# Study Questions on a Minibinder for a YqcC-like Protein

Target, YqcC-like domain-containing protein from Ferrimonas balearica: MPHSAPISVTLDAIEHAMKVAGLWQTVPPSPEALASSQPFCCDTLTFEQWCQWILLPRLRALLDAGMPLPGNAAMAPMGEEMWRGRPECEPVLEQLRLLDNQLSGTPE
Binder, starting design, 78 residues: PKSKEEVAIELLELLALHSHWGKFFPGYAKWVIDVMIQYLPEEERERIRRKVENMSDEEIEEAVKEVLEELKEYLKSQ

A model of the two together, with the target as the first chain:
């Protein structure tokens, strides 16, 4: 449990930064996009939609249930590519880099 | 109200449905299996670990569904 509280703070910071950057939507994607039988999120959701509607809720649910979180996270590189040239998104990228590090574990 | 195990199984079912997480979490399907087997007896955990150890990422994604069904059967029999 030693890392769950810092991670939840980072998830909240991602949400806040996404709202400030104009990436947060109030209308959800279609049920078909969210429950796609295809394994690829990139075909049905934008990266910011995946963050908002899949990633954040799922990580929060795992934390709330006391379950392990996935490791080897590499989400920030996608954001760097998709949001290139949008300085308003830099605070989101900062939090995604932190989340990637938190989920991947720090070197011992 | 649902038990902690019931909530965990429901979350694992959702994780098994969203294999696209693997683009952002290399080894994601293996991780899902590693979480699921914690609810199984030690001998079964080791059997599944050995089986999955040599699988490709695509084979592991298929194995997730099989292990989920094994877990559901085990918990039902308890």
């Amino acid at each position: 449990m030693p890392h769950s509280a810092p991670i939840s703070v980072t998830l909240d910071a991602i949400e806040h930064a996404m709202k400030v950057a104009g990436l947060w939507q109030t209308v959800p994607p279609s049920p078909e996009a969210l429950a796609s039988s295809q394994p690829f999120c990139c075909d049905t959701l934008t990266f910011e939609q995946w963050c908002q509607w899949i990633l954040l809720p799922r990580l929060r649910a795992l934390l709330d249930a006391g379950m392990p979180l996935p490791g080897n996270a590499a989400m920030a590189p996608m954001g760097e590519e998709m949001w290139r040239g949008r300085p308003e998104c830099e605070p989101v990228l900062e939090q995604l880099r932190l989340l990637d590090n938190q989920l991947s574990g720090t070197p011992e | 109200p649902k038990s902690k195990e019931e909530v965990a199984i429901e979350l694992l079912e959702l994780l098994a449905l969203h294999s696209h997480w693997g683009k952002f979490f290399p080894g994601y399907a293996k991780w899902v299996i590693d979480v699921m087997i914690q609810y199984l007896p030690e001998e079964e955990r080791e059997r599944i670990r050995r089986k999955v150890e040599n699988m490709s990422d695509e084979e592991i994604e298929e194995a997730v569904k099989e292990v989920l069904e094994e877990l559901k059967e085990y918990l039902k029999s308890q």

The structures and binding effects below were all computed; none was measured.

1. Q: The starting design is the current lead. It takes three mutations: L14D and W31Y on helices 1 and 3, and P26G in a loop. Leu14 packs on target Arg58, Pro26 on target Asn72, and Trp31 on target Pro68, Leu69 and Pro70, with a side-chain hydrogen bond to the backbone of Leu69. What happens to predicted affinity?
A: It rises by a large margin, and this design becomes the current lead. Asp14 forms a salt bridge with target Arg58, Gly26 makes backbone hydrogen bonds to target Asn72, and Tyr31 keeps the proline packing while bonding to the backbone of Pro68. Pairing opposite charges at Arg58 probably helps, but the three mutations are not separated.

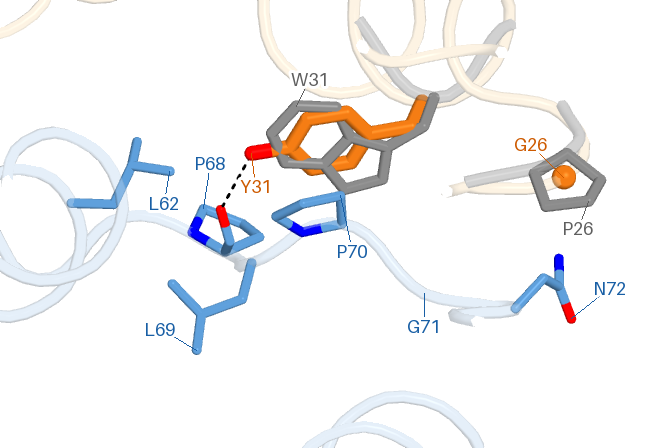
Close-up of W31Y and P26G, old side chains gray and new ones orange, with target residues including Pro68, Pro70 and Asn72 in blue. These views use one predicted model apiece and draw its polar contacts as dashes; the text follows the consensus of the predictions, so the two can differ.

2. Q: To the current lead are added A8R, L15F, Y31L and Y39M, all on helices 1 and 3. Ala8 packs on target Met67, Leu15 on target Leu62, and Tyr31 on target Pro68, Leu69 and Pro70 with its backbone bond; Tyr39 is only near Met67. Does the design improve?
A: No, a large predicted loss follows, and the lead stands. Arg8 gains a hydrogen bond to the backbone of target Ala65, but Phe15 trades Leu62 for Arg58, and Leu31 keeps only Pro70. Leucine has no hydroxyl to replace tyrosine's hydrogen bond, which may be part of the cost.

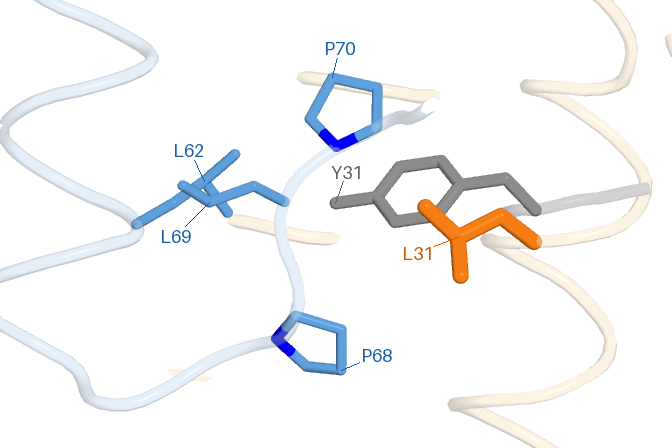
Close-up of Y31L with target residues Leu62, Pro68, Leu69 and Pro70.

3. Q: The current lead now receives A8Q, D14Q, F25I and Y31F. Ala8 packs on target Met67, Asp14 holds its salt bridge with target Arg58, loop residue Phe25 packs on target Leu55, Pro70, Ala73, Met75 and Leu103, and Tyr31 covers the prolines and bonds to the Pro68 backbone. What is the effect?
A: Predicted affinity falls far below that of the lead, which is kept. Gln14 still hydrogen-bonds to Arg58, but without a charge. Ile25 holds only Pro70 and Ala73, while Phe31 keeps its packing and loses its hydrogen bond. Isoleucine, smaller than phenylalanine, probably covers less of the nonpolar surface.

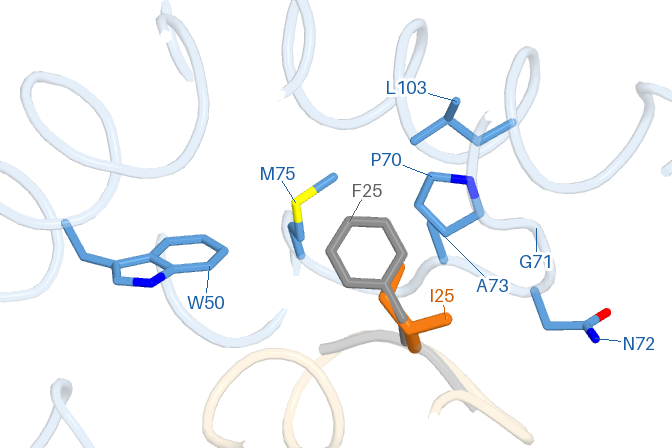
Close-up of F25I with target residues including Pro70, Ala73, Met75 and Leu103.

4. Q: Three mutations enter the current lead: L17M, F24Y and F25Y. Leu17 lies at the edge, near target Ser37. Phe24, on helix 2, packs on target Phe47, Trp50, Met75 and Met78 and shares a backbone hydrogen bond with Ala74; Phe25 is packed as before. Can tyrosine stand in for phenylalanine here?
A: Not in this combination: the predicted loss is large, and the lead is unchanged. The model gives no dependable placement, so new contacts cannot be read. One possible reason is that two added hydroxyls sit poorly among mostly nonpolar neighbors.

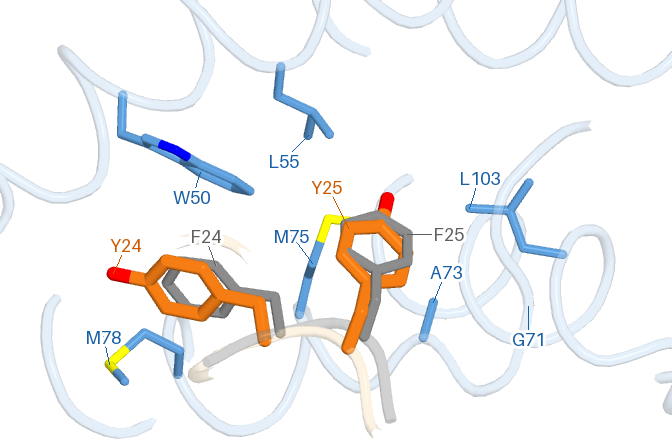
Close-up of F25Y and F24Y with target residues including Trp50, Leu55, Met75 and Leu103.

5. Q: The next design puts L11F, Y28W, Y31H and V35E into the current lead. Leu11 packs on target Ala61, Leu62 and Met67; on helix 3, Tyr28 packs on target Pro70, Tyr31 on Pro68, Leu69 and Pro70, and Val35 on Pro68. How does it fare?
A: Far worse than the lead by prediction, so nothing carries forward. Its binding pose is too uncertain to interpret. Glu35 puts a charge where a nonpolar side chain met a proline, a plausible contributor, though any of the four could be responsible.

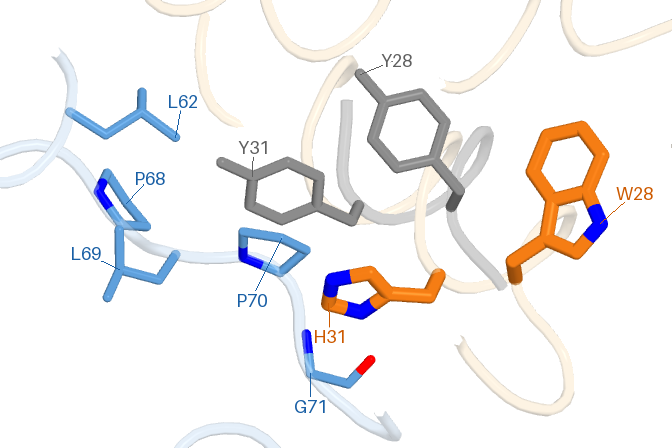
Close-up of Y31H and Y28W with target residues including Pro68, Leu69 and Pro70.

6. Q: What do L17R, G26P, Y28R and Y39F do to the current lead? Leu17 and Tyr39 are peripheral, near target Ser37 and Met67 respectively. Gly26 makes backbone hydrogen bonds to target Asn72, and Tyr28 packs on target Pro70.
A: They bring a large predicted loss, and the lead remains. No reliable contacts emerge from the model. Proline at 26 made no hydrogen bonds to Asn72 in the starting design either, so restoring it may sacrifice them; the other three mutations cloud the point.

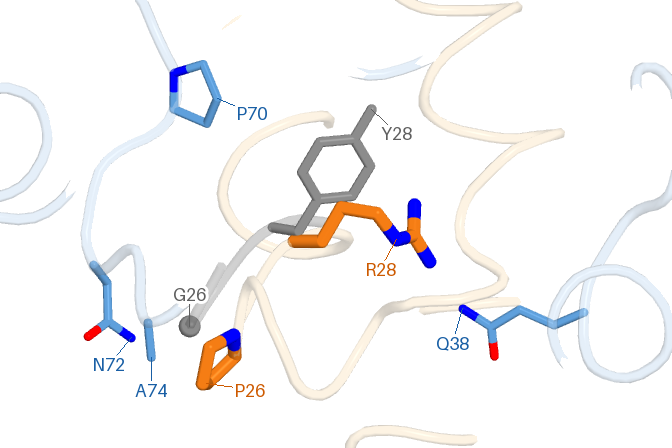
Close-up of G26P and Y28R with target residues Gln38, Pro70, Asn72 and Ala74.

7. Q: The current lead is altered by D14S, S19A, K23M and F24A. Asp14 has its salt bridge with target Arg58, Ser19 makes no steady contact, Lys23 is just near target Cys42 and Met78, and Phe24 packs on target Phe47, Trp50, Met75 and Met78. Which way does affinity move?
A: Sharply down, by prediction, leaving the lead in place. Met23 now packs on target Pro39 and Phe40, but Ser14 hardly reaches Arg58, and Ala24 loses Phe47, Met75 and Met78. Binder His20 and Trp21 also let go of target Trp50. Alanine is probably too small to fill phenylalanine's place.

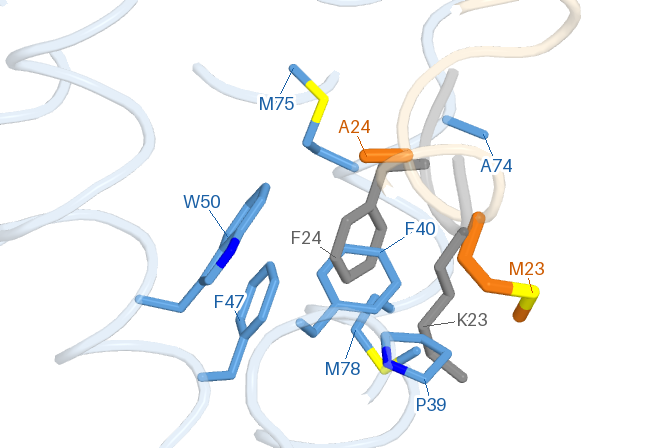
Close-up of F24A and K23M with target residues including Phe40, Phe47, Trp50 and Met75.

8. Q: Suppose the current lead takes L17F, H18Y, F25H and Y39L. Leu17, His18 and Tyr39 make only marginal approaches to the target, whereas Phe25 packs on target Leu55, Pro70, Ala73, Met75 and Leu103. What results?
A: Another large predicted loss, with no change of lead. The modelled pose is not trustworthy enough to list contacts. Histidine is more polar than phenylalanine, which may suit this largely nonpolar site badly, but the mutations were made together.

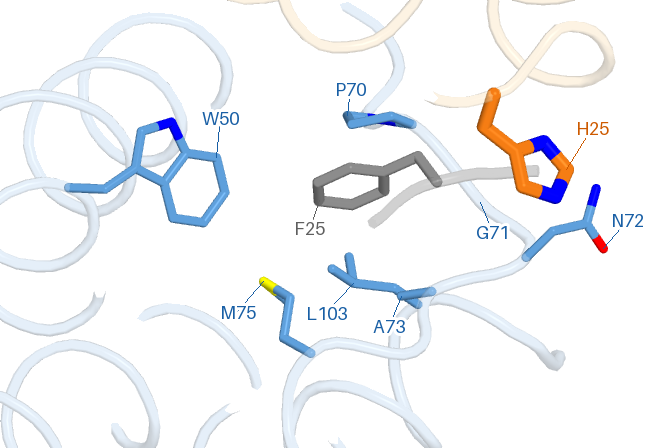
Close-up of F25H, laid onto the earlier design's pose, with target residues including Pro70, Ala73, Met75 and Leu103.

9. Q: Into the current lead go A8F, F24M, G26Q and Y28F. Ala8 packs on target Met67, Phe24 on target Phe47, Trp50, Met75 and Met78, and Tyr28 on target Pro70, while Gly26 bonds to Asn72 through its backbone. Does the interface tolerate them?
A: The predicted affinity drops greatly, and the lead is retained. Yet all four new residues keep the recorded contacts of the old ones, including the backbone bonds at 26. The contacts do not explain this result.

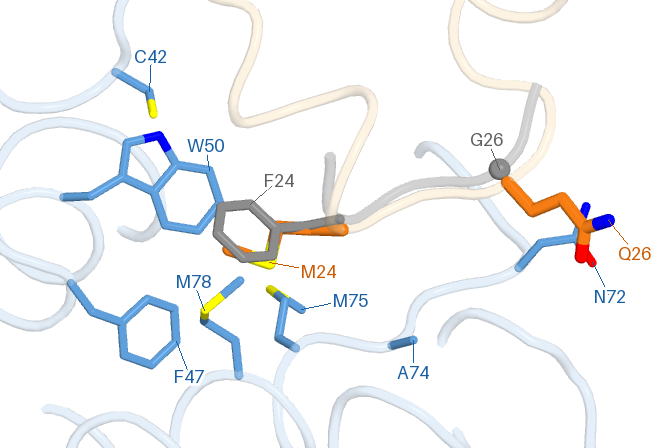
Close-up of F24M and G26Q with target residues including Phe47, Trp50, Asn72 and Met75.

10. Q: The current lead is given L11I, H18D, H20M and W21F. Leu11 packs on target Ala61, Leu62 and Met67; His18 has only marginal contact; His20 packs on and hydrogen-bonds to target Trp50; Trp21 packs on target Trp50, Ile54, Leu55, Arg58 and Leu59. What is the outcome?
A: A large predicted gain, making this the current lead. Ile11 keeps every contact, Asp18 forms a salt bridge with target Arg58 as Asp14 gives its own up, and Met20 moves to target Pro39 and Phe40. Phe21 retains Trp50, Leu55 and Arg58. The acid at 18 suits Arg58's positive charge, a likely but unisolated benefit.

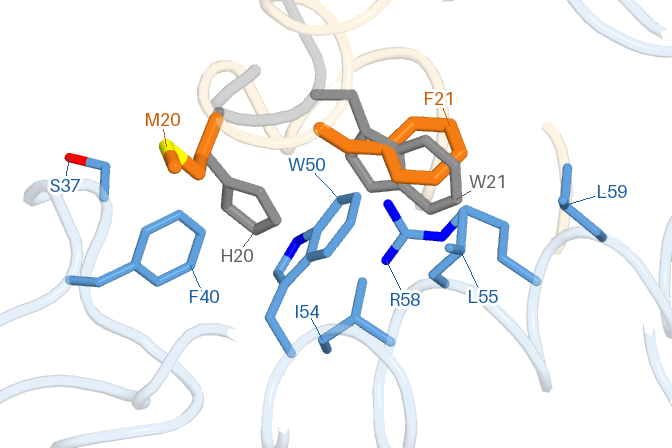
Close-up of W21F and H20M with target residues including Phe40, Trp50, Leu55 and Arg58.

11. Q: On this updated lead, the mutations are L12F, F24Y, Y31I and Y39G. Leu12 packs on target Met67; Phe24 now also reaches target Phe40; Tyr31 packs on target Pro68, Leu69 and Pro70 and bonds to the Pro68 backbone; Tyr39 is peripheral. Is there a gain?
A: There is a large predicted loss instead, and the lead holds. The model offers no settled interface to examine. Isoleucine at 31 lacks both the aromatic ring and the hydroxyl, a possible factor among four.

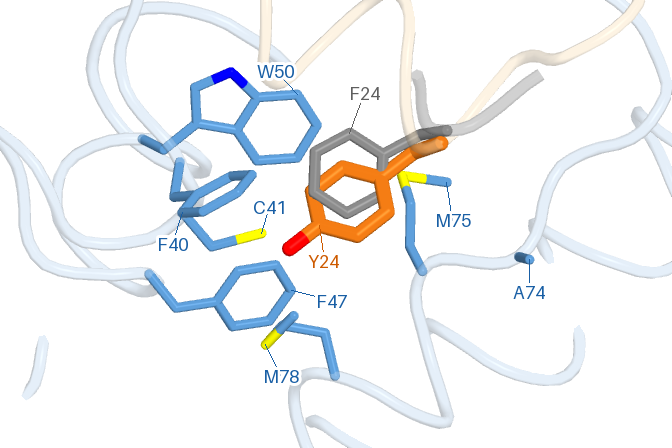
Close-up of F24Y with target residues including Phe40, Phe47, Trp50 and Met75.

12. Q: Consider D14Q, F21R, F24H and G26A in the current lead. Asp14 is now only near target Arg58, Phe21 packs on target Trp50, Leu55 and Arg58, Phe24 fills its site around target Trp50 and Met75, and Gly26 bonds to Asn72. What is predicted?
A: Affinity is predicted to fall steeply, so the lead is not replaced. The new contacts cannot be assigned with confidence. Arg21 would bring a positive charge toward target Arg58, and repulsion between them is a reasonable suspicion.

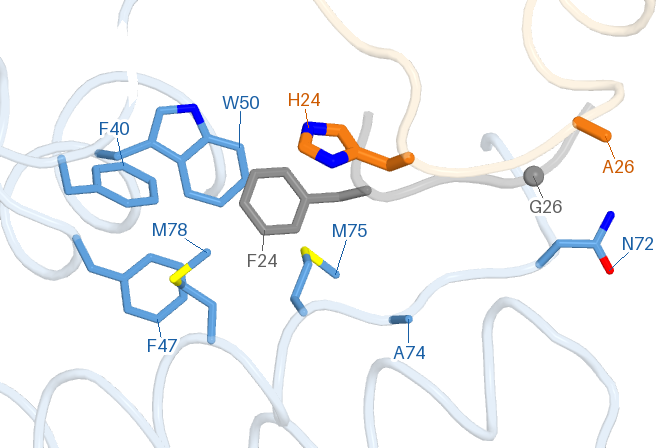
Close-up of F24H and G26A, laid onto the earlier design's pose, with target residues including Phe47, Trp50, Asn72 and Met75.

13. Q: How does the current lead respond to A8V, F24L, G26I and Y39F? Ala8 and Tyr39 lie at the margin near target Met67, Phe24 packs on target Phe40, Phe47, Trp50, Met75 and Met78, and Gly26 makes its backbone bonds to Asn72.
A: With a large predicted loss; the lead survives. Leu24 gives up Phe40 and Phe47, and binder Leu15 and Asp18 lose packing on target Arg58. Ile26 preserves the backbone bonds. Leucine lacks phenylalanine's ring and probably covers the site less fully.

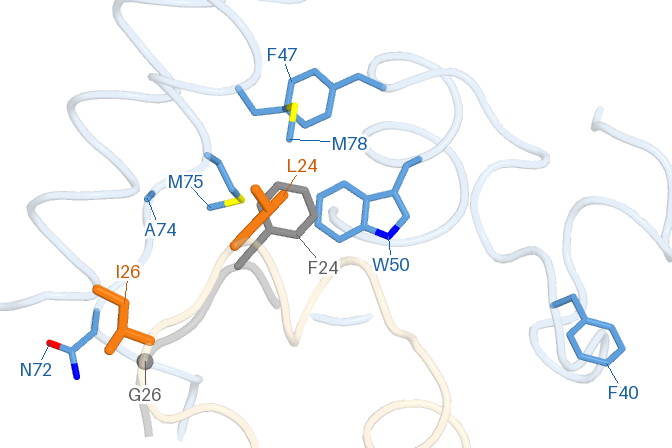
Close-up of F24L and G26I with target residues including Phe40, Phe47, Trp50 and Asn72.

14. Q: The current lead acquires D14S, F21L, F24Y and Y31H. Asp14 is near target Arg58, Phe21 packs on target Trp50, Leu55 and Arg58, Phe24 on its five target neighbors, and Tyr31 on target Pro68, Leu69 and Pro70. Better or worse?
A: Much worse in predicted affinity, and the lead stays. Ser14 hydrogen-bonds to Arg58 and His31 keeps all its contacts, but Tyr24 loses Phe40 and Leu21 retains only Trp50. The smaller, ringless leucine may leave part of Phe21's surface uncovered.

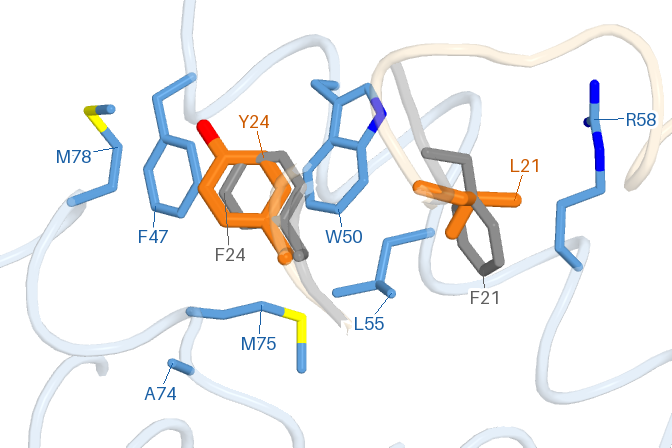
Close-up of F24Y and F21L with target residues including Phe47, Trp50, Leu55 and Arg58.

15. Q: Next come A8I, D18E, F24L and F25Y in the current lead. Ala8 is marginal, Asp18 forms the salt bridge with target Arg58, Phe24 packs around target Trp50, and Phe25 packs on target Pro70, Ala73 and Met75. Is the design an advance?
A: It is not: the predicted loss is large and the lead is unaltered. No firm pose is available. Glutamate keeps aspartate's negative charge, so loss of charge is unlikely to be the cause; which mutation matters remains open.

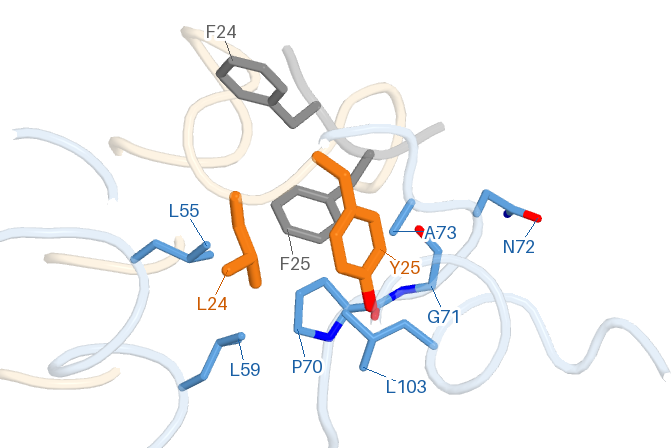
Close-up of F24L and F25Y, laid onto the earlier design's pose, with target residues including Leu55, Pro70, Ala73 and Leu103.

16. Q: What if A8S, F21L, Y28R and Y31W are made in the current lead? Ala8 sits near target Met67, Phe21 packs on target Trp50, Leu55 and Arg58, Tyr28 on target Pro70, and Tyr31 on target Pro68, Leu69 and Pro70.
A: Predicted affinity declines heavily, and the lead persists. The interface is modelled too loosely to describe. Arg28 replaces an aromatic ring with a charged chain beside a proline, which may hurt, though its share is unknown.

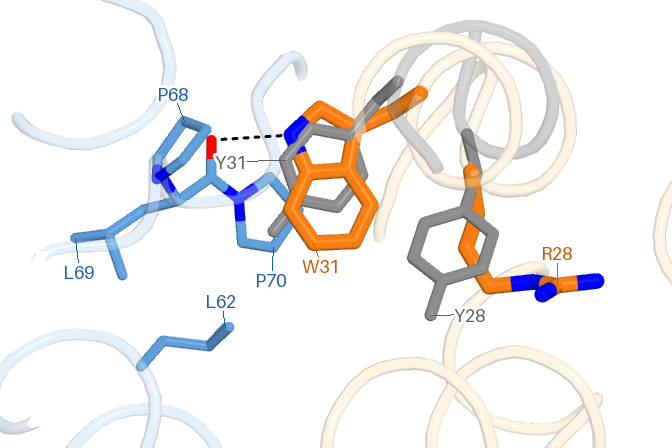
Close-up of Y31W and Y28R with target residues Leu62, Pro68, Leu69 and Pro70.

17. Q: The current lead is changed by L12E, S19N and F25N. Leu12 packs on target Met67, Ser19 is only near target Ser37, and Phe25 packs on target Pro70, Ala73 and Met75. What follows?
A: A large predicted loss, and no new lead. The model does not fix the contacts. Glu12 and Asn25 both put polar groups where nonpolar side chains had packed, a likely handicap.

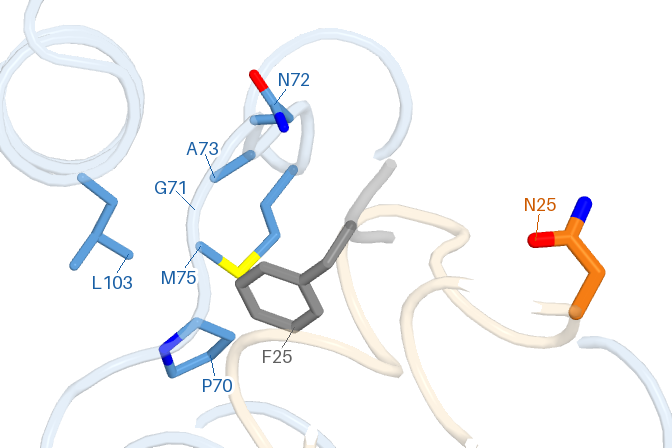
Close-up of F25N, laid onto the earlier design's pose, with target residues including Pro70, Ala73, Met75 and Leu103.

18. Q: Now I11H, D14W and Y39W are tried in the current lead. Ile11 packs on target Ala61, Leu62 and Met67, while Asp14 is just near target Arg58 and Tyr39 near Met67. Do larger rings help?
A: The prediction is a large loss, so the lead is kept. Trp14 packs on target Ile54 and Arg58, and His11 hydrogen-bonds to Arg58, but His11 drops Leu62 and Met67. Histidine's polarity probably suits that nonpolar patch less well than isoleucine.

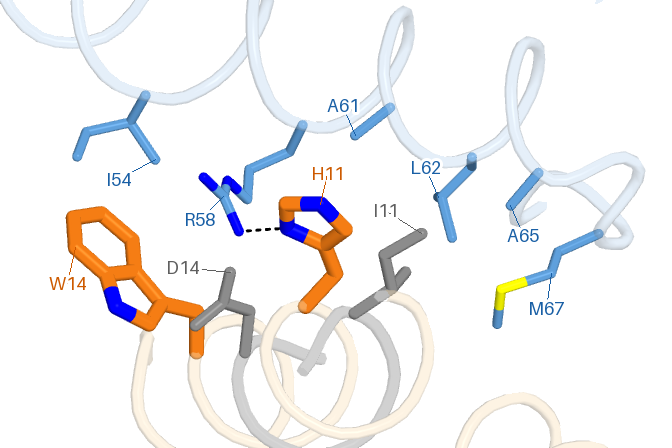
Close-up of I11H and D14W with target residues including Ile54, Arg58, Leu62 and Met67.

19. Q: The current lead receives D14N, L15Y and G26D. Asp14 is near target Arg58, Leu15 packs on target Arg58 and Leu62, and Gly26 bonds to Asn72 through its backbone. How does affinity change?
A: It falls by a large predicted margin, and the lead is not displaced. Asn14 stays marginal and Asp26 keeps the backbone bonds, but Tyr15 loses Leu62, and binder Phe21 exchanges target Trp50 for Ile54. Tyrosine's greater size and polarity may fit poorly beside Leu62.

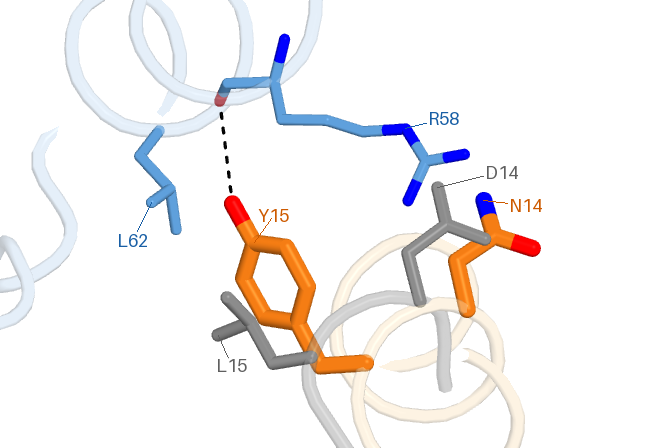
Close-up of L15Y and D14N with target residues Arg58 and Leu62.

The overall best is the design from question 10, which carries L11I, L14D, H18D, H20M, W21F, P26G and W31Y relative to the start. Its predicted affinity is far higher than the starting design's.

Final design: PKSKEEVAIEILEDLALDSMFGKFFGGYAKYVIDVMIQYLPEEERERIRRKVENMSDEEIEEAVKEVLEELKEYLKSQ

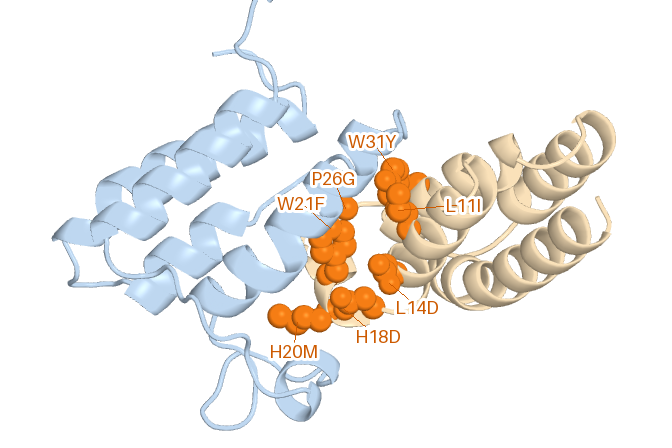
The whole final complex, target pale blue and binder pale orange, with side chains that differ from the start as orange spheres.

What does this target want from a binder? The predictions favor a nonpolar face with one well-placed acid. Phe24 and Phe25 carry much of it, against target Trp50, Met75 and Pro70; every replacement tried at either position came with a large loss, though always alongside other mutations. Phe21 covers Trp50, Leu55 and Arg58. Ile11, Leu12 and Leu15 supply nonpolar contact around Leu62 and Met67, and Met20 reaches Pro39 and Phe40.

On helix 3, Tyr28, Tyr31 and Val35 line the Pro68 to Pro70 stretch. Tyr31 combines ring packing with a hydrogen bond, yet histidine kept both in a losing design, so contacts alone do not settle the choice. Asp18 answers Arg58's positive charge. Gly26 bonds to Asn72 through its backbone; bulkier residues could keep those bonds, but no design carrying one did better.

The predictions advise against charged or strongly polar side chains in the nonpolar patches, positive charge near Arg58, and shrinking the phenylalanines. Because mutations were always grouped, these are leanings, not proven rules for single positions.